The target is a Cdc6 C-terminal domain-containing protein from the archaeal family Thermococcaceae, and the binder is a 125-residue nanobody. The site is a stretch of β-strand with an adjoining loop, near arginines on neighboring helices.

Target sequence: MIEKIIQTLVDWGMVPHRQKTKAETIRTITNMLEAIKHEYDGKLPRWELKHFVQRFSRNSGFSERQIYRYINSLRALGFLDDYVELSTGKHYIVLSKRFGSRMLDLYRKYRAWLEE

Starting nanobody: EVQLVESGGRLVRTGGSLRLSCAASGYDKSIPYAGWFRQAPGKEREVVATISRSGGNTWYADSVKGRFTISRDNAKNTVYLQMNSLKPEDTAVYYCARIRGYIRYSDPDANVAYWGQGTQVTVSS

The two are predicted to dock like this:
């Protein structure tokens, strides 16, 4: 399910990629989101981020720098967010509903324009 | 109900210092943290610093760590932000807030129970 969403966003040019590595881009981003969801219960500890990036760099063949850029694209799109627990000062990268909220807002605006 | 009023925002030169104050009227025992947020023109509001009710736990955004200090005065029901070594990129409206227990950077309203109205800080080159 999430793979089809990522494929659509890549096809729309919403995620920077090279044409020859498009399939690898989709696969890598999908696998990172699935790992955060299922292996980290939606909360990737920030102090584990370096190891997470190294893992997906090895698995994909993309550089660590490129993996960080994909993570930043996911933040910008609203799939990921930064979360600080104030009692401990601990910082997490978390799955976010913000992407879905943005899409719903756009749908409502476009529908309203069509029905004017 | 808690009302928050910020003061102390003004124009300062790069490298200067400024202290913001946030006076509270009222008290909500269920809301354990206070903090400062800022919003630069054309940007989303971001968290700057937080402090627990006791004052024992503080947290700072990386962009201000080492330059800004949050504190509170128990007798005056007031929270402060001391800003040193100011840079043009610190220019923003600064808001004080009362916060539940965590911060999500993309959705600052999610865990903020009370906002002040803001005070403008402008840092000139």
């Amino acid at each position: 399910m999430i793979e089809k969403i990522i494929q659509t966003l890549v096809d729309w040019g919403m995620v920077p990629h090279r044409q020859k590595t498009k399939a690898e881009t989709i696969r890598t981003i999908t696998n990172m989101l699935e790992a955060i969801k299922h292996e980290y219960d939606g909360k990737l500890p920030r102090w584990e981020l370096k190891h997470f990036v190294q893992r997906f760099s090895r698995n994909s063949g993309f550089s660590e720098r490129q993996i960080y850029r994909y993570i930043n694209s996911l933040r910008a799109l609203g799939f990921l967010d930064d979360y600080v627990e104030l009692s401990t000062g601990k910082h997490y990268i978390v799955l976010s509903k913000r992407f879905g909220s943005r899409m719903l807002d756009l749908y409502r605006k476009y529908r309203a324009w069509l029905e004017e | 109900e808690v009302q928050l009023v910020e003061s102390g925002g003004r124009l300062v030169r790069t490298g200067g210092s400024l202290r913001l104050s946030c006076a509270a009227s009222g008290y909500d025992k269920s809301i354990p943290y206070a903090g400062w947020f800022r919003q630069a023109p054309g940007k989303e509001r971001e968290v700057v610093a937080t402090i627990s009710r006791s004052g024992g736990n503080t947290w700072y955004a990386d962009s201000v760590k080492g330059r800004f200090t949050i504190s509170r005065d128990n007798a005056k029901n007031t929270v402060y932000l001391q800003m040193n070594s100011l840079k043009p990129e610190d220019t923003a409206v600064y808001y004080c807030a009362r916060i539940r227990g965590y911060i999500r950077y993309s959705d600052p309203d999610a865990n903020v129970a009370y906002w002040g109205q803001g005070t403008q800080v402008t840092v000139s080159s």

Numbering is sequential along each chain, without an antibody scheme. The nanobody's CDR3 loop pairs its backbone with target D82, V84 and L86, while CDR1 and CDR2 gather around V84, L86 and S87. All structures and binding changes here are computed, and none has been confirmed by measurement.

## Y102→V + S106→R

Is Y102→V + S106→R an upgrade over the start, our first working design? No, it's a predicted downgrade. Binder Y102 rests against target Y83, while S106 hydrogen-bonds to target D81 and touches R98. The variant has no reliable placement on the target, and this pairing cannot tell us which mutation is responsible.

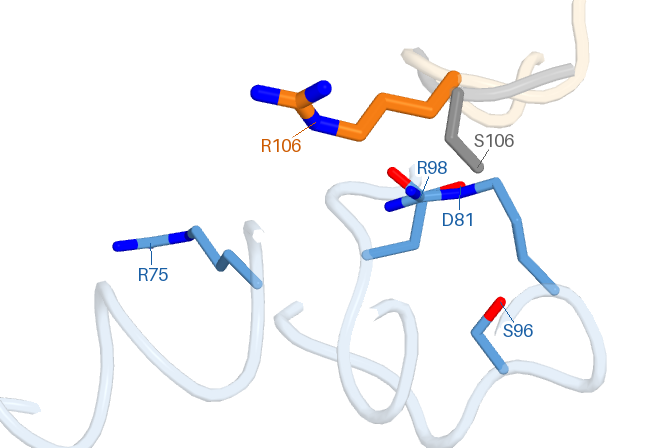
S106→R near target R75, D81 and R98, with the old side chain gray, the new one orange and target residues blue. Only one of the repeated predictions is pictured each time, with dashes for its possible hydrogen bonds; the description keeps to bonds found in a majority of the models.

## G101→Y

Say we put G101→Y into CDR3: gain, loss or no real change? A predicted loss. Glycine forms a backbone hydrogen bond with target L86, and with tyrosine the docking becomes uncertain. Such a close approach may leave little room for a ring.

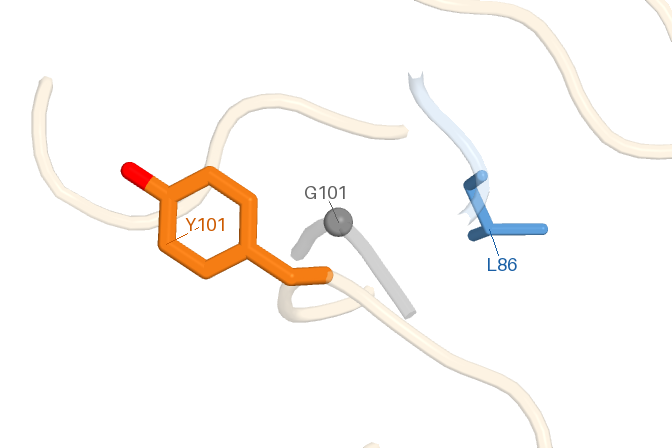
G101→Y beside target L86.

## G101→M

Is the G101→M variant likely to gain or lose affinity? Likely to lose it. Methionine is more flexible than tyrosine, yet it too leaves the fit beside target L86 unresolved. The position may need glycine's small size or its freedom to bend the backbone.

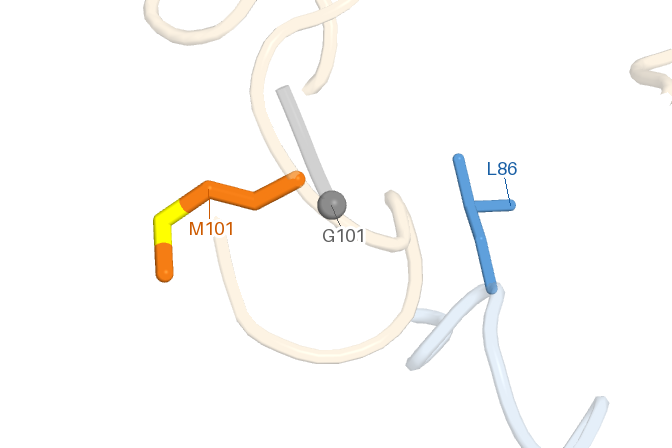
G101→M overlaid on the earlier design's pose, beside target L86.

## Y102→M

Is Y102→M neutral for binding? No, it's predicted to be detrimental. The binder gives up the ring lying against target Y83, and no convincing complex emerges. A flexible hydrophobic chain seems a poor substitute for a flat aromatic face.

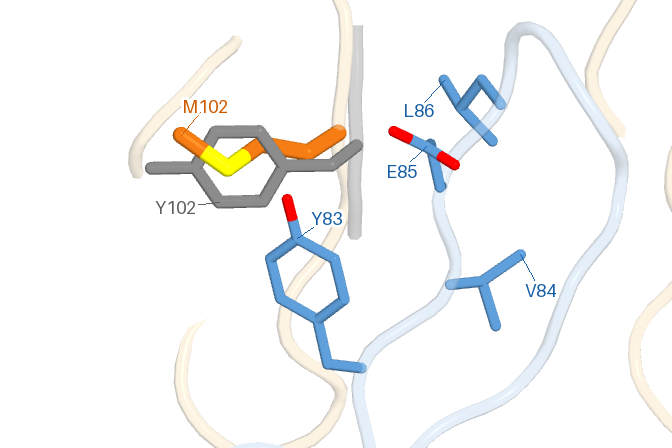
Y102→M alongside target Y83 through L86.

## S106→F

What's S106→F likely to do to binding? Likely diminish it. Serine's hydroxyl hydrogen-bonds to target D81, whereas phenylalanine has no polar group to offer D81 or nearby R98. That mismatch is a plausible cause, though the variant's own contacts are uncertain.

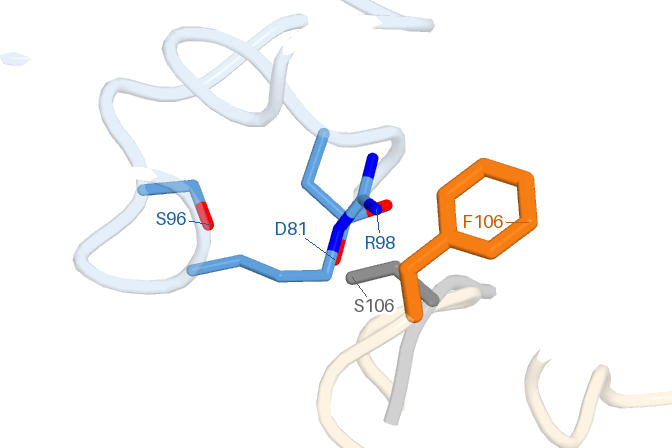
S106→F near target D81, S96 and R98.

## I99→W + Y102→R

Does I99→W + Y102→R upgrade the working design? No, it's a computed downgrade. Binder I99 only grazes target L86, and Y102 lies against target Y83. Added bulk at 99 or a charge replacing the ring at 102 could each explain why the variant fails to dock convincingly.

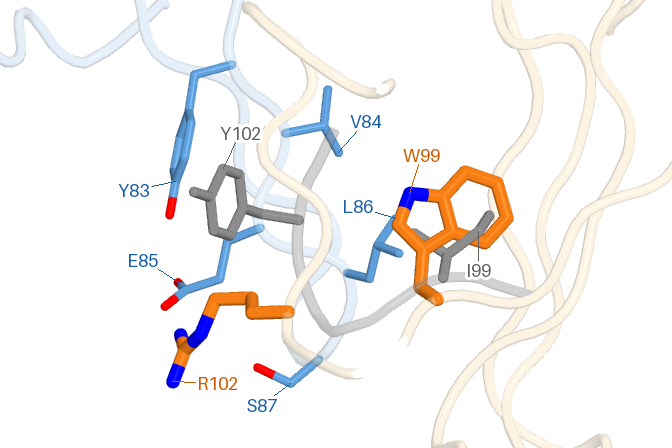
I99→W + Y102→R overlaid on the earlier design's pose, with target Y83 through S87.

## Y33→M

Suppose CDR1 carries Y33→M: does binding rise, fall or hold? It's predicted to fall. Tyrosine does two jobs, leaning on target L86 and hydrogen-bonding to the backbone of S87. Methionine lacks both ring and hydroxyl, which may be why its complex is poorly defined.

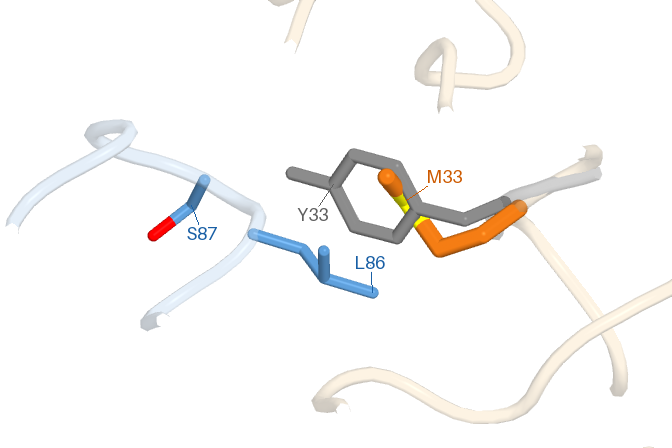
Y33→M beside target L86 and S87.

## I103→W + S106→I

Should we expect I103→W + S106→I to gain or lose affinity? Expect a loss. Binder I103 pairs with the backbone of target V84 and touches L86, where tryptophan may be too large. Isoleucine at 106 also removes the hydroxyl that meets target D81. The docking is unreliable, and the two effects cannot be separated.

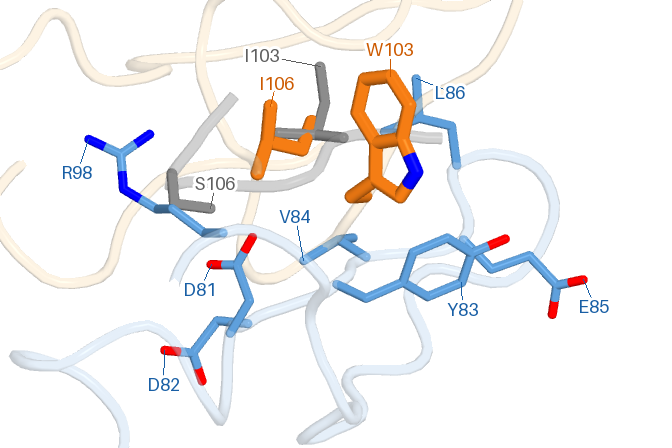
I103→W + S106→I overlaid on the earlier design's pose, with target D81 through L86 and R98.

## R104→L + S106→R

Is R104→L + S106→R a neutral change? No, it's predicted to be beneficial, and both mutations enter the working design. Leucine keeps position 104's contacts with target D81 and Y83. R106 retains the backbone hydrogen bond to D81 and adds salt bridges with D81 and D82, perhaps offsetting its closeness to the target's positive R75. Binder N57 and W59 also pick up contacts with target L86.

S106→R fares worse alongside Y102→V, so the partner mutation matters, and neither change here earns the credit alone.

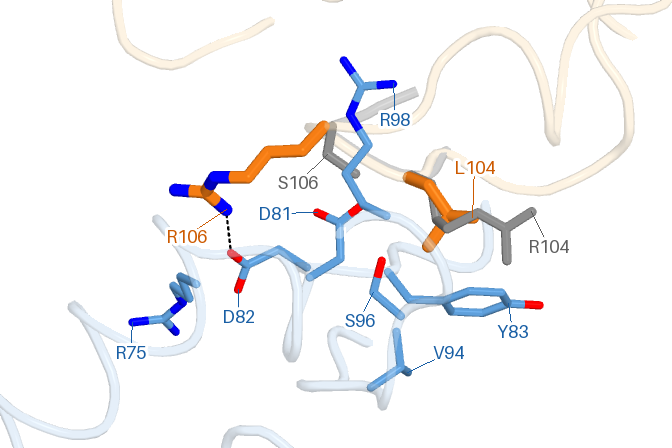
R104→L + S106→R with target R75, D81, D82, Y83 and R98.

## I103→V

What is I103→V likely to do to binding? Probably weaken it. Valine preserves both the backbone bond to target V84 and the contact with L86, so the contacts don't explain the drop. With one carbon fewer, it may simply fill the space less well.

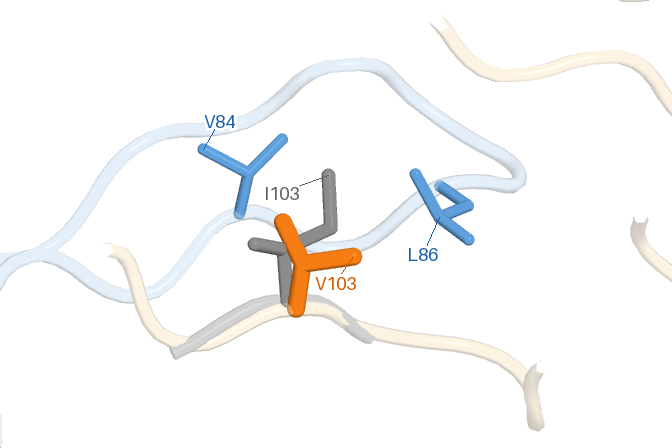
I103→V beside target V84 and L86.

## D107→L

Is D107→L an upgrade? No, it's predicted to be a large downgrade. Binder D107 merely brushes target D81, yet leucine leaves the complex without a dependable arrangement. So light a contact doesn't account for the loss; perhaps aspartate helps shape CDR3.

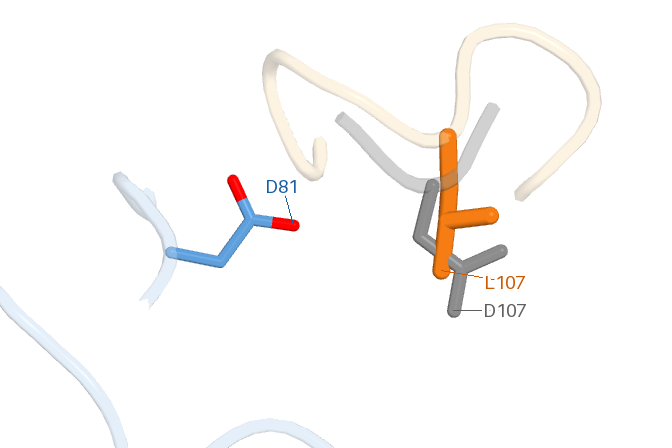
D107→L near target D81.

## Y33→K + G101→S

Say we introduce Y33→K + G101→S: gain, loss or no real change? A large predicted loss. Both binder positions meet target L86, Y33 through packing and G101 through its backbone. The variant's placement is unclear, but a charge beside leucine and a side chain in glycine's spot could both hurt.

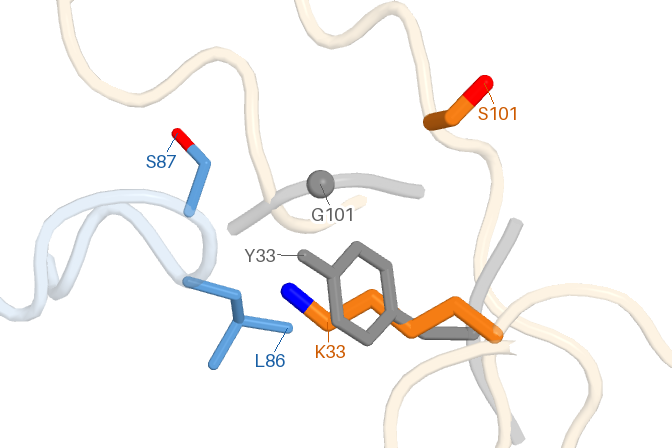
Y33→K + G101→S overlaid on the earlier design's pose, with target L86 and S87.

## W59→I + R106→D

Is W59→I + R106→D likely to gain or lose affinity? Likely to lose a great deal. In CDR2, isoleucine replaces a broad ring against target L86. At 106, aspartate puts a negative charge where arginine bridges to target D81 and D82. Repulsion is plausible, but with two mutations and no trustworthy complex, the cause stays open.

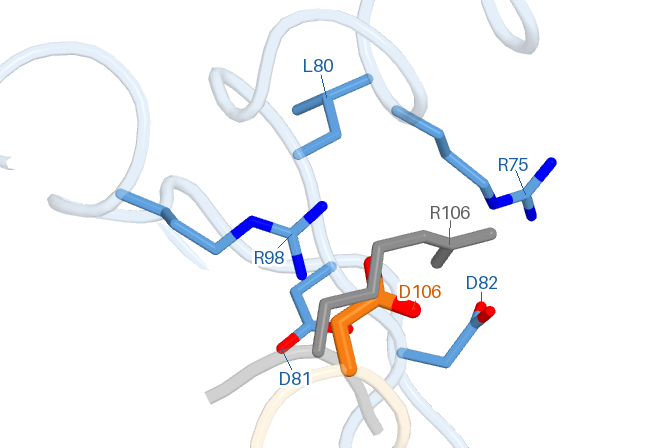
R106→D near target R75, D81, D82 and R98.

## L104→F

Is L104→F neutral as far as binding goes? No, it's computed to be detrimental. Phenylalanine still touches target Y83 but trades D81 for V94, while binder Y105 gains a contact with target H91. The new contacts apparently don't make up for leucine's fit beside D81.

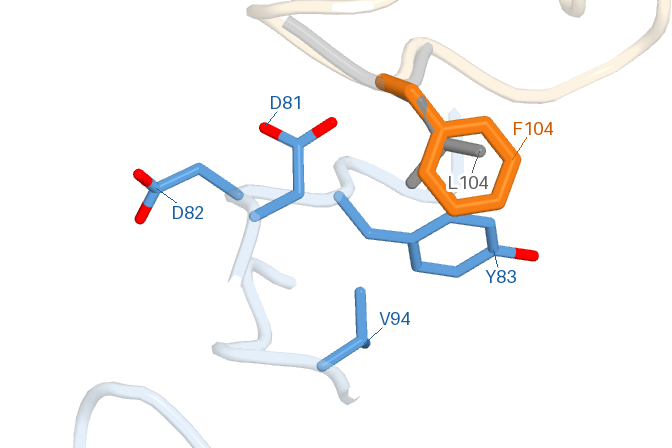
L104→F among target D81, D82, Y83 and V94.

## Y105→I

What's Y105→I likely to do to binding? Likely enhance it, so it joins the working design. Isoleucine keeps the backbone hydrogen bonds to target D81 and D82 and still rests against D82, but lets go of V84. Binder I103 now touches V84, and D107 gains a backbone bond to target D81 and contact with R98. The smaller side chain may let its neighbors settle closer.

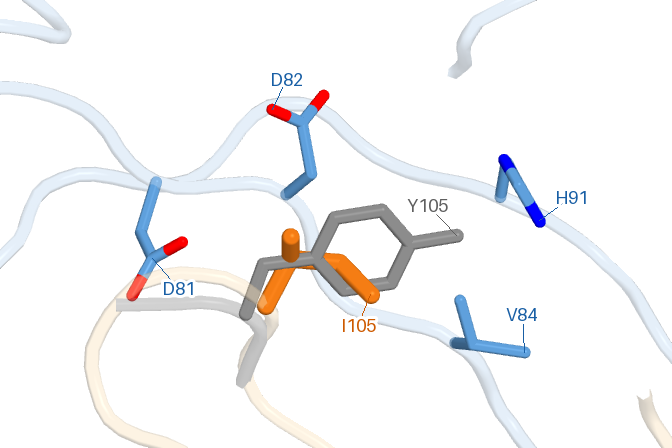
Y105→I with target D81, D82, V84 and H91.

## T50→E + D107→E

Is T50→E + D107→E a step up? No, it's a steep predicted step down. Binder T50, in CDR2, sits against target L86, an unwelcoming neighbor for a charge. At 107, glutamate keeps the charge but adds length beside target D81 and R98. Either could be why the docking becomes doubtful.

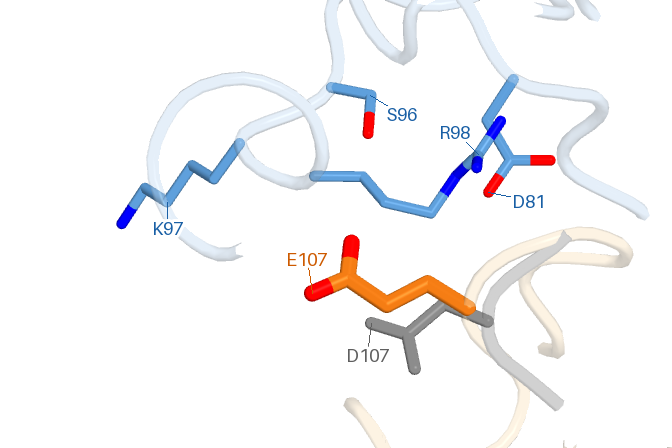
D107→E near target D81, S96, K97 and R98.

## N111→S

Suppose we make N111→S: does binding gain, lose or stay level? It's predicted to gain, and the mutation is kept. Neither side chain at this CDR3 position touches the target consistently, and binder D107 even loses its contact with target R98. The contacts don't explain the result, though an effect on loop shape is possible.

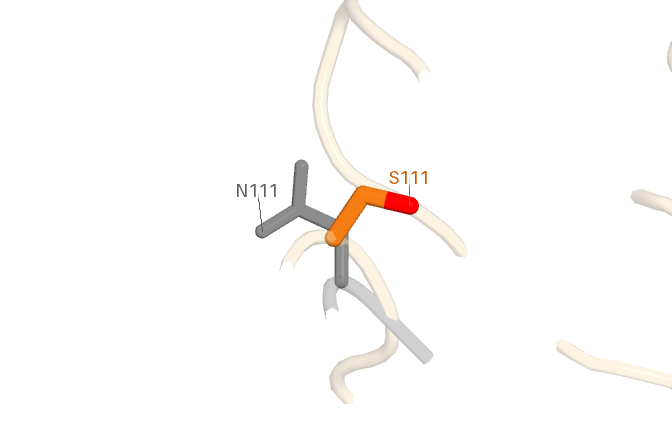
N111→S, with no target residue near enough to draw.

## P32→N + Y102→W

Is P32→N + Y102→W likely to gain or lose affinity? Likely to gain, and both mutations are carried forward. Tryptophan keeps the contact with target Y83 and offers a broader aromatic face. Position 32 in CDR1 has no lasting target contact before or after, although removing proline could relax the backbone beside Y33. Either or both may contribute.

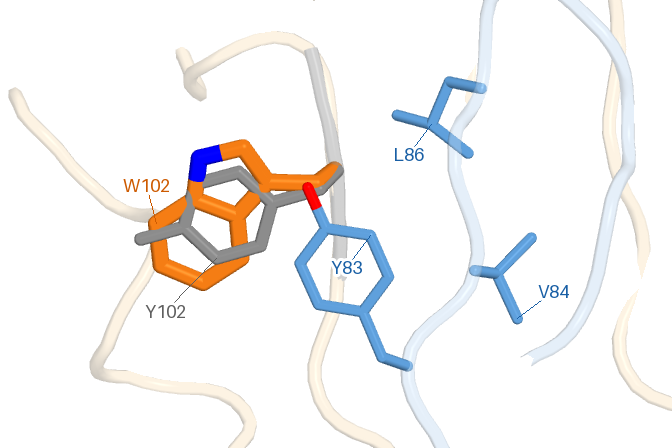
Y102→W beside target Y83, V84 and L86.

## What this target wants

The best design of the series carries P32→N + Y102→W + R104→L + Y105→I + S106→R + N111→S: EVQLVESGGRLVRTGGSLRLSCAASGYDKSINYAGWFRQAPGKEREVVATISRSGGNTWYADSVKGRFTISRDNAKNTVYLQMNSLKPEDTAVYYCARIRGWILIRDPDASVAYWGQGTQVTVSS

It is predicted to bind far better than the start, with a confidently modelled interface. In this complex, binder R106 lies against target R75, D81 and R98 without its earlier salt bridges. Target R98 touches binder D107 again and forms a salt bridge with framework residue E44.

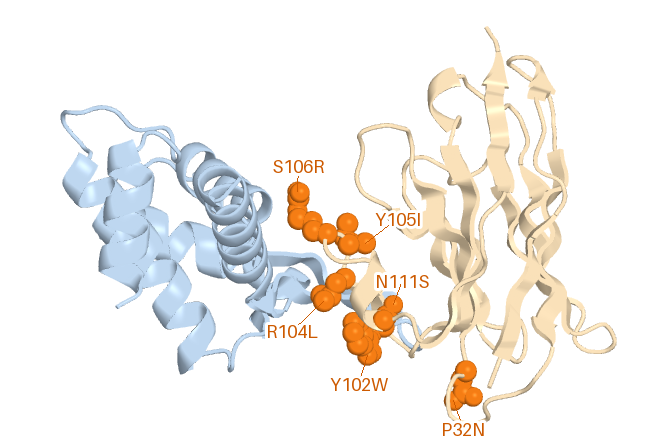
The whole final complex, with the target pale blue, the binder pale orange and side chains that differ from the start as orange spheres.

The predictions favor a CDR3 that runs along the target strand, with backbone bonds from binder 101, 103 and 105 to target L86, V84 and D82. They prefer glycine at 101, an aromatic ring at 102 against target Y83, isoleucine at 103 and 105, and leucine over phenylalanine at 104. Binder Y33, T50 and W59 supply uncharged packing around target L86. Near the acidic D81, the best design uses arginine at 106 and keeps aspartate at 107.

The predictions argue against bulk at 101, losing the ring at 33 or 102, shortening 103, phenylalanine at 106 and leucine at 107. Charges around target L86 and an acid at 106 also look risky, though that evidence comes only from paired mutations.